The starting design was an antibody Fv modelled against a DNA-binding helix-turn-helix protein from Leptospira. Its heavy-chain CDR-H2 lay across a target loop and the neighboring helices, while CDR-H3 and the light chain gathered around one helical stretch. All structures and changes in binding described here were computed, and none was checked by experiment.

Target sequence: MTHIHQVDISIPGESGKWKENMAIKKETIDRAIERRQHCLDTSESDRLLLIDYIREFVDSKRGNQRLLTNASGVPESRISNLIRGTGRPPGIESIVALAKIIQNLHKE

Starting design: VH: QVQLQESGPGLVKPSETLSLTCTVSGSSLRDNAIHWVRQPPGKGLEGLGVISIIGDGTYNSALMSRVTISKDNSKSQVSLKMSSLTAADTAVYYCARRGLFGGLDVWGQGTTVTVSS VL: DIQMTQSPSSLSASLGDRVTISCSASQGIDKYLNWYQQKPDGTVKLLIYYASTLQSGVPSRFSGSGSGTDYTLTISSLQPEDIATYYCQQSYSDEITFGGGTKLEIK

Folding the sequences together gives this model.
């Protein structure tokens, strides 16, 4: 993996034979595709699960929404919109970041 | 250990745009909300705004027309832009990490910005 | 926004004295009140967060109390290294605001 240097993918040598002319191995490409496809396949279900986790935290105790707002810097209205499914939906990375904050708050 | 370091020009001209950078090390910027805070000479601390862990900016209401905070998670950098500078914007500028309950638990050393002709 | 009124603006006290600094918010802030120490060289350090919780590494002579609109920072026995300016800050609203500061000097 780390030995691939000075590869010039713009060179078409041995046209169509990417396995023979390129230092990038088919296995490396296959694994990258597989990892990305798995992320695509699970993204919406994980997103919904994590939103449910966030909602459960906010609803479980008075003041928890403010705790989350304060720890994350995310405005209270943005958290409310996320939980209700209104406004611009944040991406999965943002929801993961909020869920991680909640996990840390439980350890406190 | 989380560390913050401000960088940018020390001297800028009136009417220009200030551009400062805060570099965060020791923790992922994806997990940290970052404030900008300034202190004019002989005066107190003034919050300029925050960029949240998810990239939302919230700004000081008196300055919000002139201030933008943005970040690049891959470079671990938070940027402050402030337009239409005047002498009143001369100050020490700090970046600081927002901790539990909104206390700013890690501070940069501060960078002095002088706005002068 | 929430205005923070800090008093006194300056204070002179002797070593070993009990020092009290007050901070008042223009509305209730539900203990979302934090205290900072700024040394003469400009370095800023969080002392107390959420009204009364001591930040890690801060000496136990520092304490905080209060609720609603009124909050207090106390130094139980003033030490030479406590020469600094002290600030309160609310984190109740999305826009944080600071008190005007209290400059503490030793007689």
């Amino acid at each position: 993996m780390t030995h691939i240097h000075q590869v010039d993918i713009s060179i078409p040598g041995e046209s169509g034979k990417w396995k023979e002319n390129m230092a990038i191995k088919k296995e490396t490409i296959d694994r990258a595709i597989e990892r990305r496809q798995h992320c695509l396949d699970t993204s919406e279900s994980d997103r919904l699960l994590l939103i449910d986790y966030i909602r459960e935290f906010v609803d479980s105790k008075r003041g928890n929404q403010r705790l989350l707002t304060n720890a994350s810097g995310v405005p209270e209205s943005r958290i409310s919109n996320l939980i209700r499914g209104t406004g611009r939906p944040p991406g999965i990375e943002s929801i993961v970041a909020l869920a991680k904050i909640i996990q840390n708050l439980h350890k406190e | 250990q989380v560390q913050l370091q401000e960088s940018g020009p020390g001297l800028v001209k009136p009417s220009e745009t200030l551009s400062l950078t805060c570099t965060v090390s020791g923790s992922s910027l994806r997990d940290n909300a970052i404030h900008w805070v300034r202190q004019p000479p002989g005066k107190g601390l003034e919050g300029l705004g925050v960029i949240s862990i998810i990239g939302d900016g919230t700004y000081n209401s008196a300055l919000m027309s002139r201030v933008t905070i943005s970040k690049d998670n891959s470079k671990s950098q938070v940027s402050l832009k402030m337009s239409s500078l005047t002498a009143a914007d001369t100050a020490v500028y700090y970046c600081a990490r927002r901790g539990l309950f909104g206390g700013l638990d890690v501070w940069g050393q501060g960078t002095t910005v002088t706005v002068s002709s | 926004d929430i205005q923070m009124t800090q008093s006194p603006s300056s204070l002179s006290a002797s070593l070993g004295d009990r020092v009290t600094i007050s901070c008042s918010a223009s509305q209730g802030i539900d203990k979302y009140l934090n205290w900072y120490q700024q040394k003469p060289d400009g370095t800023v350090k969080l002392l107390i967060y959420y009204a009364s919780t001591l930040q890690s590494g801060v000496p136990s002579r520092f304490s905080g109390s209060g609720s609603g609109t009124d909050y207090t920072l106390t130094i139980s026995s003033l030490q030479p290294e406590d020469i600094a300016t002290y600030y309160c800050q609310q984190s109740y609203s999305d826009e944080i605001t600071f008190g005007g500061g209290t400059k503490l000097e030793i007689k």

Residues are numbered sequentially along each chain, without an antibody numbering scheme. Heavy-chain I53 made a backbone hydrogen bond with target S72 and nestled against A97, L98 and I101. Heavy-chain S52 and I54 covered target V74, and heavy-chain R30, D31 and D56 formed salt bridges with target E93, K100 and R78, respectively. Heavy-chain R98 and light-chain Y32, S91 and Y92 engaged the target helix bearing R66 and N70.

## Mutant 1: light-chain Y92F

The predicted interface with light-chain Y92F was about as good as that of the starting design, which remained the running best. Like tyrosine, phenylalanine at this CDR-L3 position rested against target R66 and hydrogen-bonded to it through the backbone. Neither contact needed the hydroxyl.

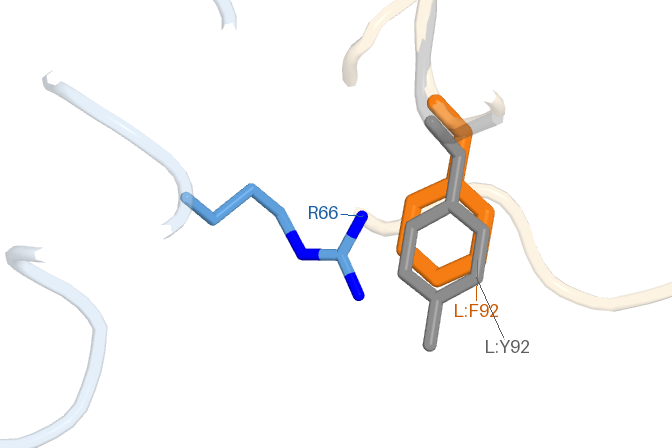
Light-chain Y92F beside target R66, with the old side chain in gray, the new one in orange and target residues in blue. Here and below, any dashes link polar atoms that lie close in one sampled model; some don't hold up in repeat predictions, and the text doesn't count them.

## Mutant 2: heavy-chain F101R

Put simply, heavy-chain F101R was predicted to make the binder hold more tightly, and it became the running best. In CDR-H3, phenylalanine had leaned on target L67. Arginine instead lay along target L105 and formed a salt bridge with E108, plausibly a good use of its long stem and charged tip. Heavy-chain L100 also gained contact with target N104, and a hydrogen bond to target N70 was lost from heavy-chain R98 and gained by light-chain S91.

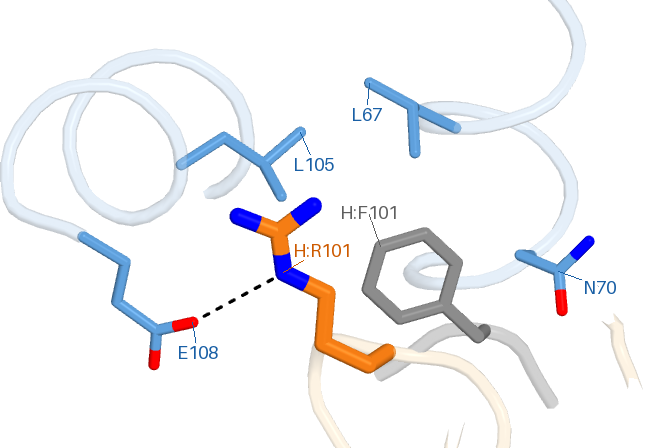
Heavy-chain F101R with target L67, N70, L105 and E108.

## Mutant 3: heavy-chain R98Q

With heavy-chain R98Q, predicted binding went up, and the substitution was carried forward. This CDR-H3 arginine had pressed against target N70 and G73 and hydrogen-bonded to the N70 backbone. Glutamine bonded to the backbones of both T69 and N70, while heavy-chain G102 gained a backbone-to-backbone bond with N70. The shorter, neutral side chain may have let the loop settle closer to the helix.

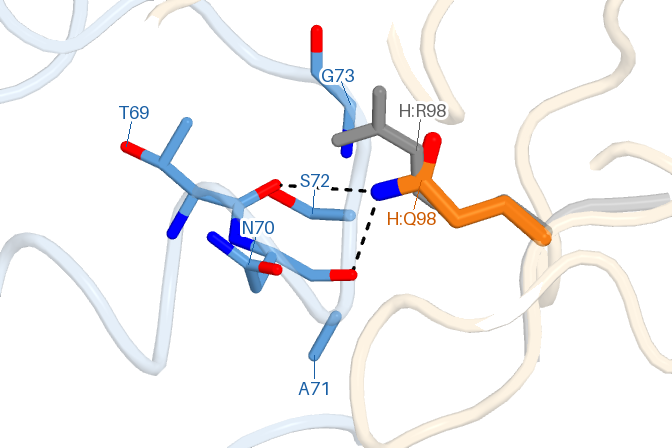
Heavy-chain R98Q with target T69 through G73.

## Mutant 4: heavy-chain I53Y/D56S

Heavy-chain I53Y/D56S was flagged for a large predicted loss of affinity and was dropped. In CDR-H2, I53 had fitted against target S72, A97 and I101, and D56 had touched P75 and paired with R78. The mutant could not be placed reliably on the target, so its contacts were unknown, and this pair alone could not show which substitution was responsible.

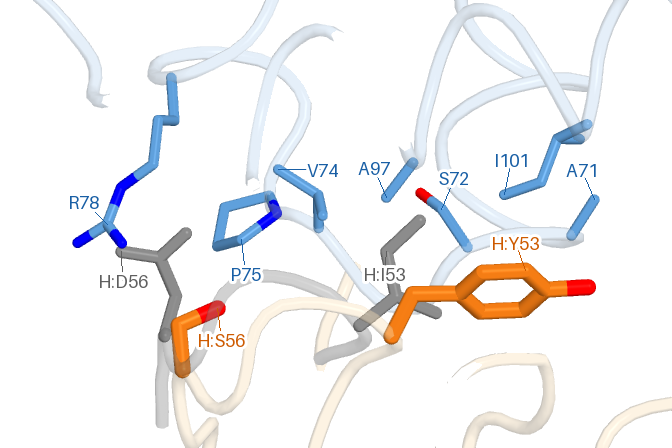
Heavy-chain I53Y/D56S with target S72, P75, R78, A97 and I101.

## Mutant 5: heavy-chain R101S and light-chain Y92L

Heavy-chain R101S with light-chain Y92L left the modelled complex about as stable as before, so the running best stood. Serine gave up the contacts with target L105 and E108. Leucine kept the backbone bond to target R66 but no longer lay against it, and several contacts around target T69 and N70 also disappeared. These losses do not explain the unchanged outcome, but they suggest that the E108 salt bridge was not essential.

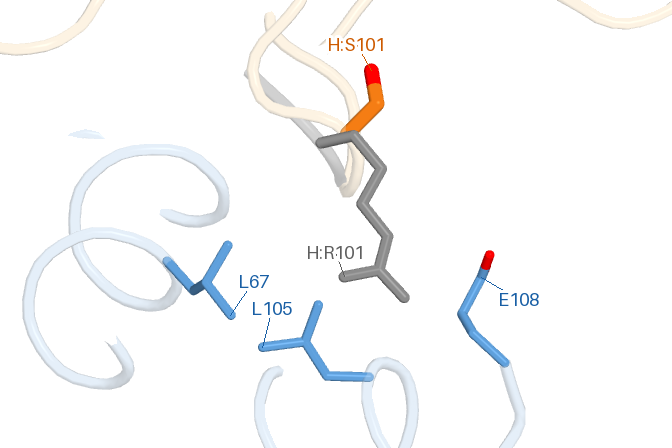
Heavy-chain R101S with target L67, L105 and E108.

## Mutant 6: heavy-chain I53Y

The predicted interface with heavy-chain I53Y alone was far worse than that of the running best, and the mutant was discarded. Again, no dependable binding position emerged. Tyrosine was therefore enough to produce a loss like that of mutant 4, probably because its ring could not fit where isoleucine sat among target S72, A97 and I101.

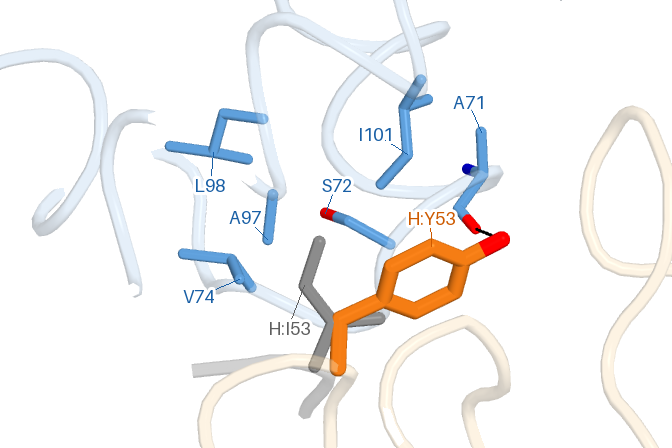
Heavy-chain I53Y with target S72, V74, A97, L98 and I101.

## Mutant 7: light-chain S93G

In plain terms, light-chain S93G was expected to leave the binder sticking much as before, and it was not kept. This CDR-L3 serine had only grazed target R66, and glycine made no lasting contact, so there was apparently little to lose.

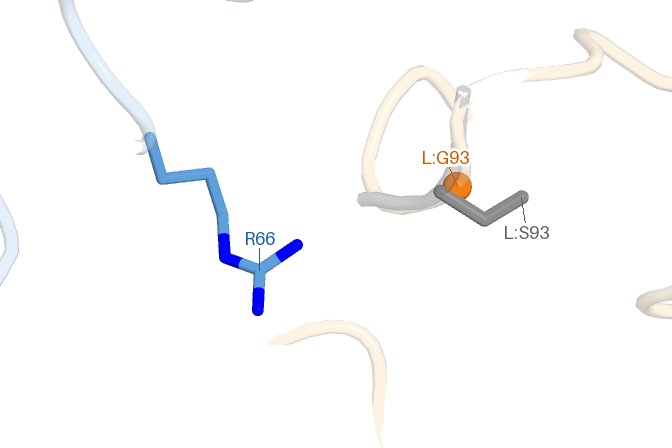
Light-chain S93G with target R66.

## Mutant 8: light-chain Y32M

When light-chain Y32M was made, predicted binding went down, so tyrosine stayed. Its ring in CDR-L1 had spanned target R66 and N70, whereas methionine reached only R66. Heavy-chain G102 and light-chain S91 each lost a hydrogen bond to N70, suggesting that the rigid ring helped organize its neighbors.

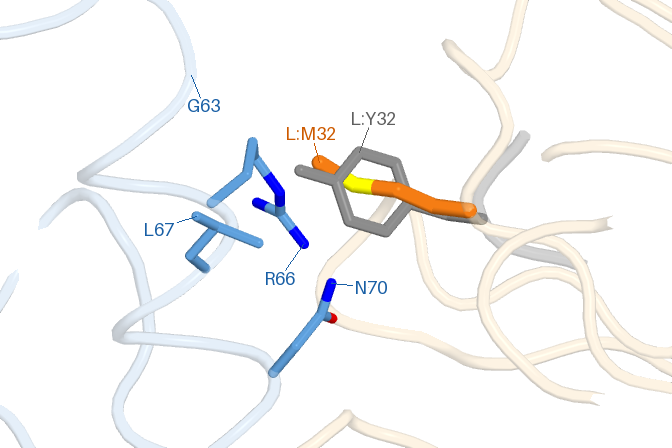
Light-chain Y32M with target R66, L67 and N70.

## Mutant 9: heavy-chain S52N/L100R

The prediction for heavy-chain S52N/L100R signalled a large loss of affinity, and the pair was set aside. Asparagine kept serine's contacts with target G73 and V74 and added a bond to the G73 backbone. In CDR-H3, leucine had lain against target I101, N104, L105 and E108, but arginine merely brushed A71, N104 and L105. Hydrogen bonds to target T69 and N70 were lost too. A charge on this partly nonpolar patch was a plausible cause, although neither substitution was tested alone.

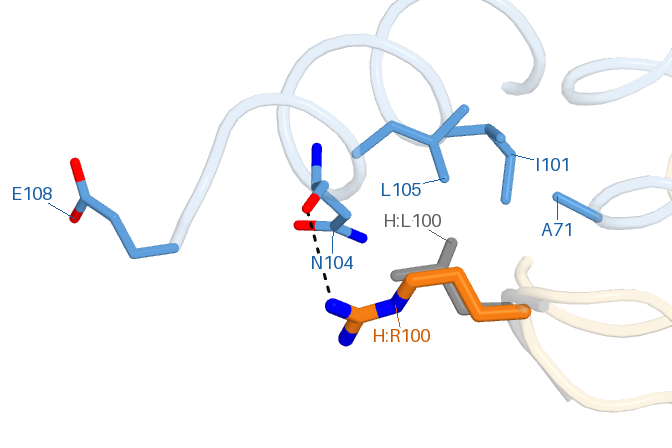
Heavy-chain L100R with target A71, I101, N104, L105 and E108.

## Mutant 10: heavy-chain L100M and light-chain D94R

Heavy-chain L100M with light-chain D94R destabilized the modelled complex and was not adopted. Methionine kept leucine's contacts except that with target E108. In CDR-L3, aspartate had touched target P75, and arginine extended to T69 and G73 as well. Meanwhile, heavy-chain Q98 lost its bond to target T69, and heavy-chain G102 its bond to N70. Either substitution could have disturbed that network.

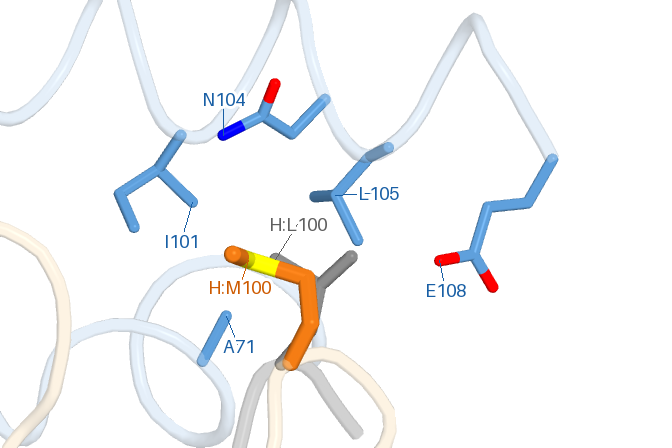
Heavy-chain L100M with target I101, N104, L105 and E108.

## Mutant 11: heavy-chain L100Y and light-chain S93M

Heavy-chain L100Y with light-chain S93M gave a poorer predicted interface than the running best, which was retained. Tyrosine touched target I101 and hydrogen-bonded to N104 but lost L105 and E108. Methionine, like serine, only skimmed target R66, and light-chain Y32 gained contact with target L67. Leucine's shape may have suited this helix better, though each of its replacements came with a second substitution.

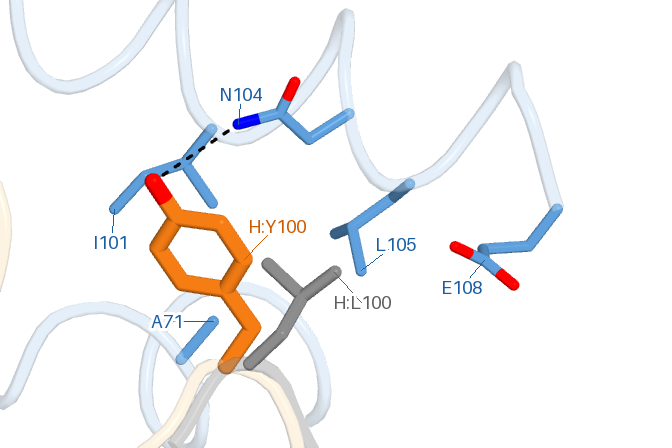
Heavy-chain L100Y with target I101, N104, L105 and E108.

## Mutant 12: heavy-chain A33L/Q98I

Simply stated, heavy-chain A33L/Q98I was predicted to make the binder hold far less tightly, and it went no further. A33 in CDR-H1 had lightly touched target S72 and G73, and Q98 had bonded to the T69 and N70 backbones. The mutant's position on the target was too uncertain to read. Leucine may have crowded the interface, and isoleucine's side chain cannot form hydrogen bonds, but these effects were not separated.

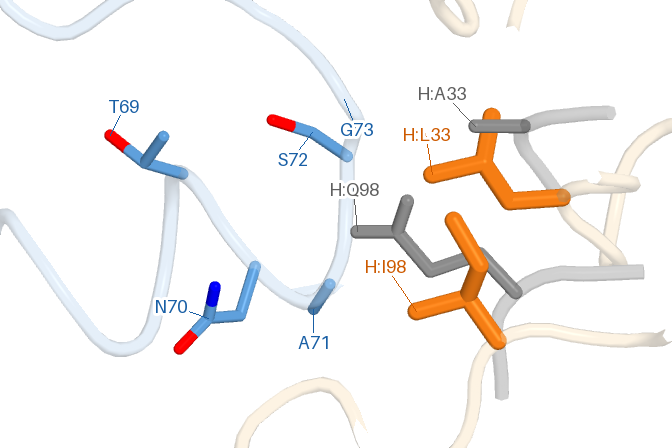
Heavy-chain A33L/Q98I with target T69 through G73.

## Mutant 13: heavy-chain R30S and light-chain E95K

With heavy-chain R30S and light-chain E95K, predicted binding rose, and this mutant became the running best. R30 in CDR-H1 no longer had its original salt bridge by this stage, and both it and serine just grazed target A97. Neither residue at light-chain position 95, in CDR-L3, made steady contact. The contacts did not explain the gain, and neither substitution can be credited alone.

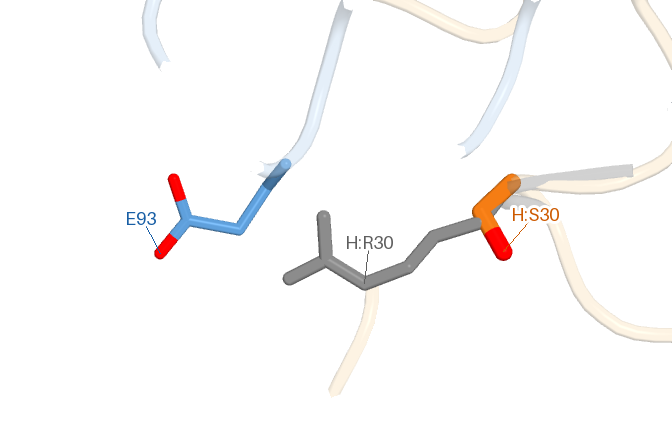
Heavy-chain R30S with target E93.

## Mutant 14: heavy-chain G102L

Heavy-chain G102L was flagged for a steep drop in predicted affinity, so glycine stayed. Leucine pressed against target N70 in place of glycine's backbone hydrogen bond. Heavy-chain Q98 now touched target N70 and A71 but lost its bond to the N70 backbone, and heavy-chain L100 lost target E108. The added bulk probably kept CDR-H3 from approaching closely enough for those bonds.

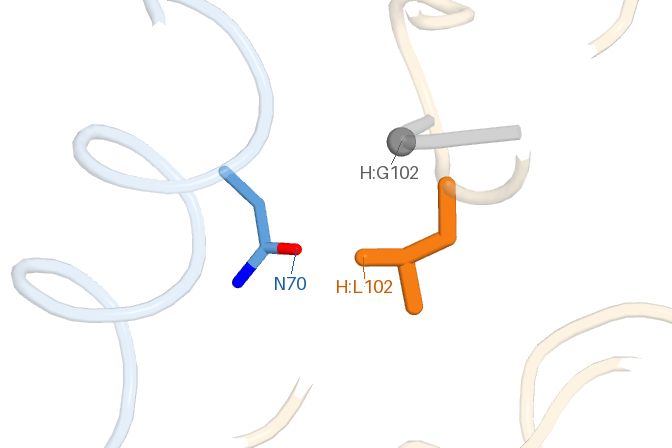
Heavy-chain G102L with target N70.

## Mutant 15: light-chain Y32N

Light-chain Y32N made the computed complex less stable and was not retained. Asparagine traded the ring's contacts with target R66, L67 and N70 for a hydrogen bond to N70. Light-chain S91 lost a bond to N70, and light-chain Y92 lost contacts with R66. Light-chain S91 and D94 gained bonds to R66, but D94 also came near the like-charged target E76. As with methionine, the result suggested that the broad ring mattered.

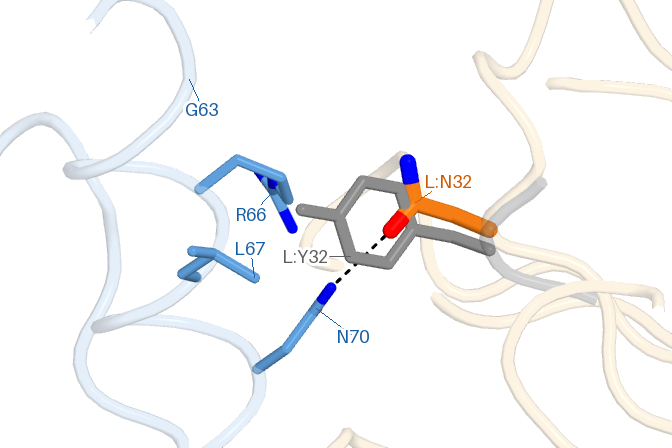
Light-chain Y32N with target R66, L67 and N70.

## Mutant 16: light-chain D94G

The predicted interface with light-chain D94G roughly equalled that of the running best, which was kept. Aspartate had only fringed target T69 and P75, and glycine made no persistent contact, so this side chain seemed dispensable.

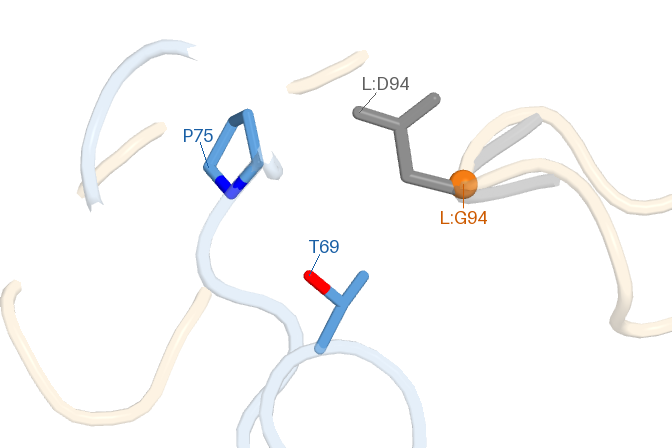
Light-chain D94G with target T69 and P75.

## The final design

The best design overall was mutant 13, carrying heavy-chain R30S/R98Q/F101R and light-chain E95K. It was predicted to bind far better than the starting design, although confidence in its modelled interface was only moderate.

Final design: VH: QVQLQESGPGLVKPSETLSLTCTVSGSSLSDNAIHWVRQPPGKGLEGLGVISIIGDGTYNSALMSRVTISKDNSKSQVSLKMSSLTAADTAVYYCARQGLRGGLDVWGQGTTVTVSS VL: DIQMTQSPSSLSASLGDRVTISCSASQGIDKYLNWYQQKPDGTVKLLIYYASTLQSGVPSRFSGSGSGTDYTLTISSLQPEDIATYYCQQSYSDKITFGGGTKLEIK

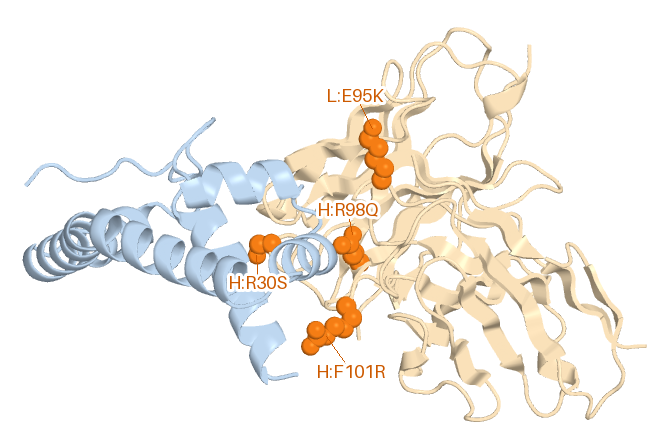
The whole final complex, with the target in pale blue, the binder in pale orange and side chains that differ from the start as orange spheres.

## What this target wants

The predictions favored a close network around target N70: a neutral hydrogen-bonding glutamine at heavy-chain 98, glycine at heavy-chain 102, and an aromatic ring at light-chain 32, supported by light-chain S91. Against the helix bearing target I101, they favored branched nonpolar side chains, namely isoleucine at heavy-chain 53 and, less certainly, leucine at heavy-chain 100.

Heavy-chain D31 and D56 kept their salt bridges to target K100 and R78, though neither was tested alone. Arginine was preferred to phenylalanine at heavy-chain 101, but its salt bridge seemed optional. Light-chain positions 92 to 94 tolerated several changes.

The predictions argued against added bulk at heavy-chain 53 or 102, against removing the ring at light-chain 32, and against accepting new contacts at the cost of the hydrogen bonds around target N70.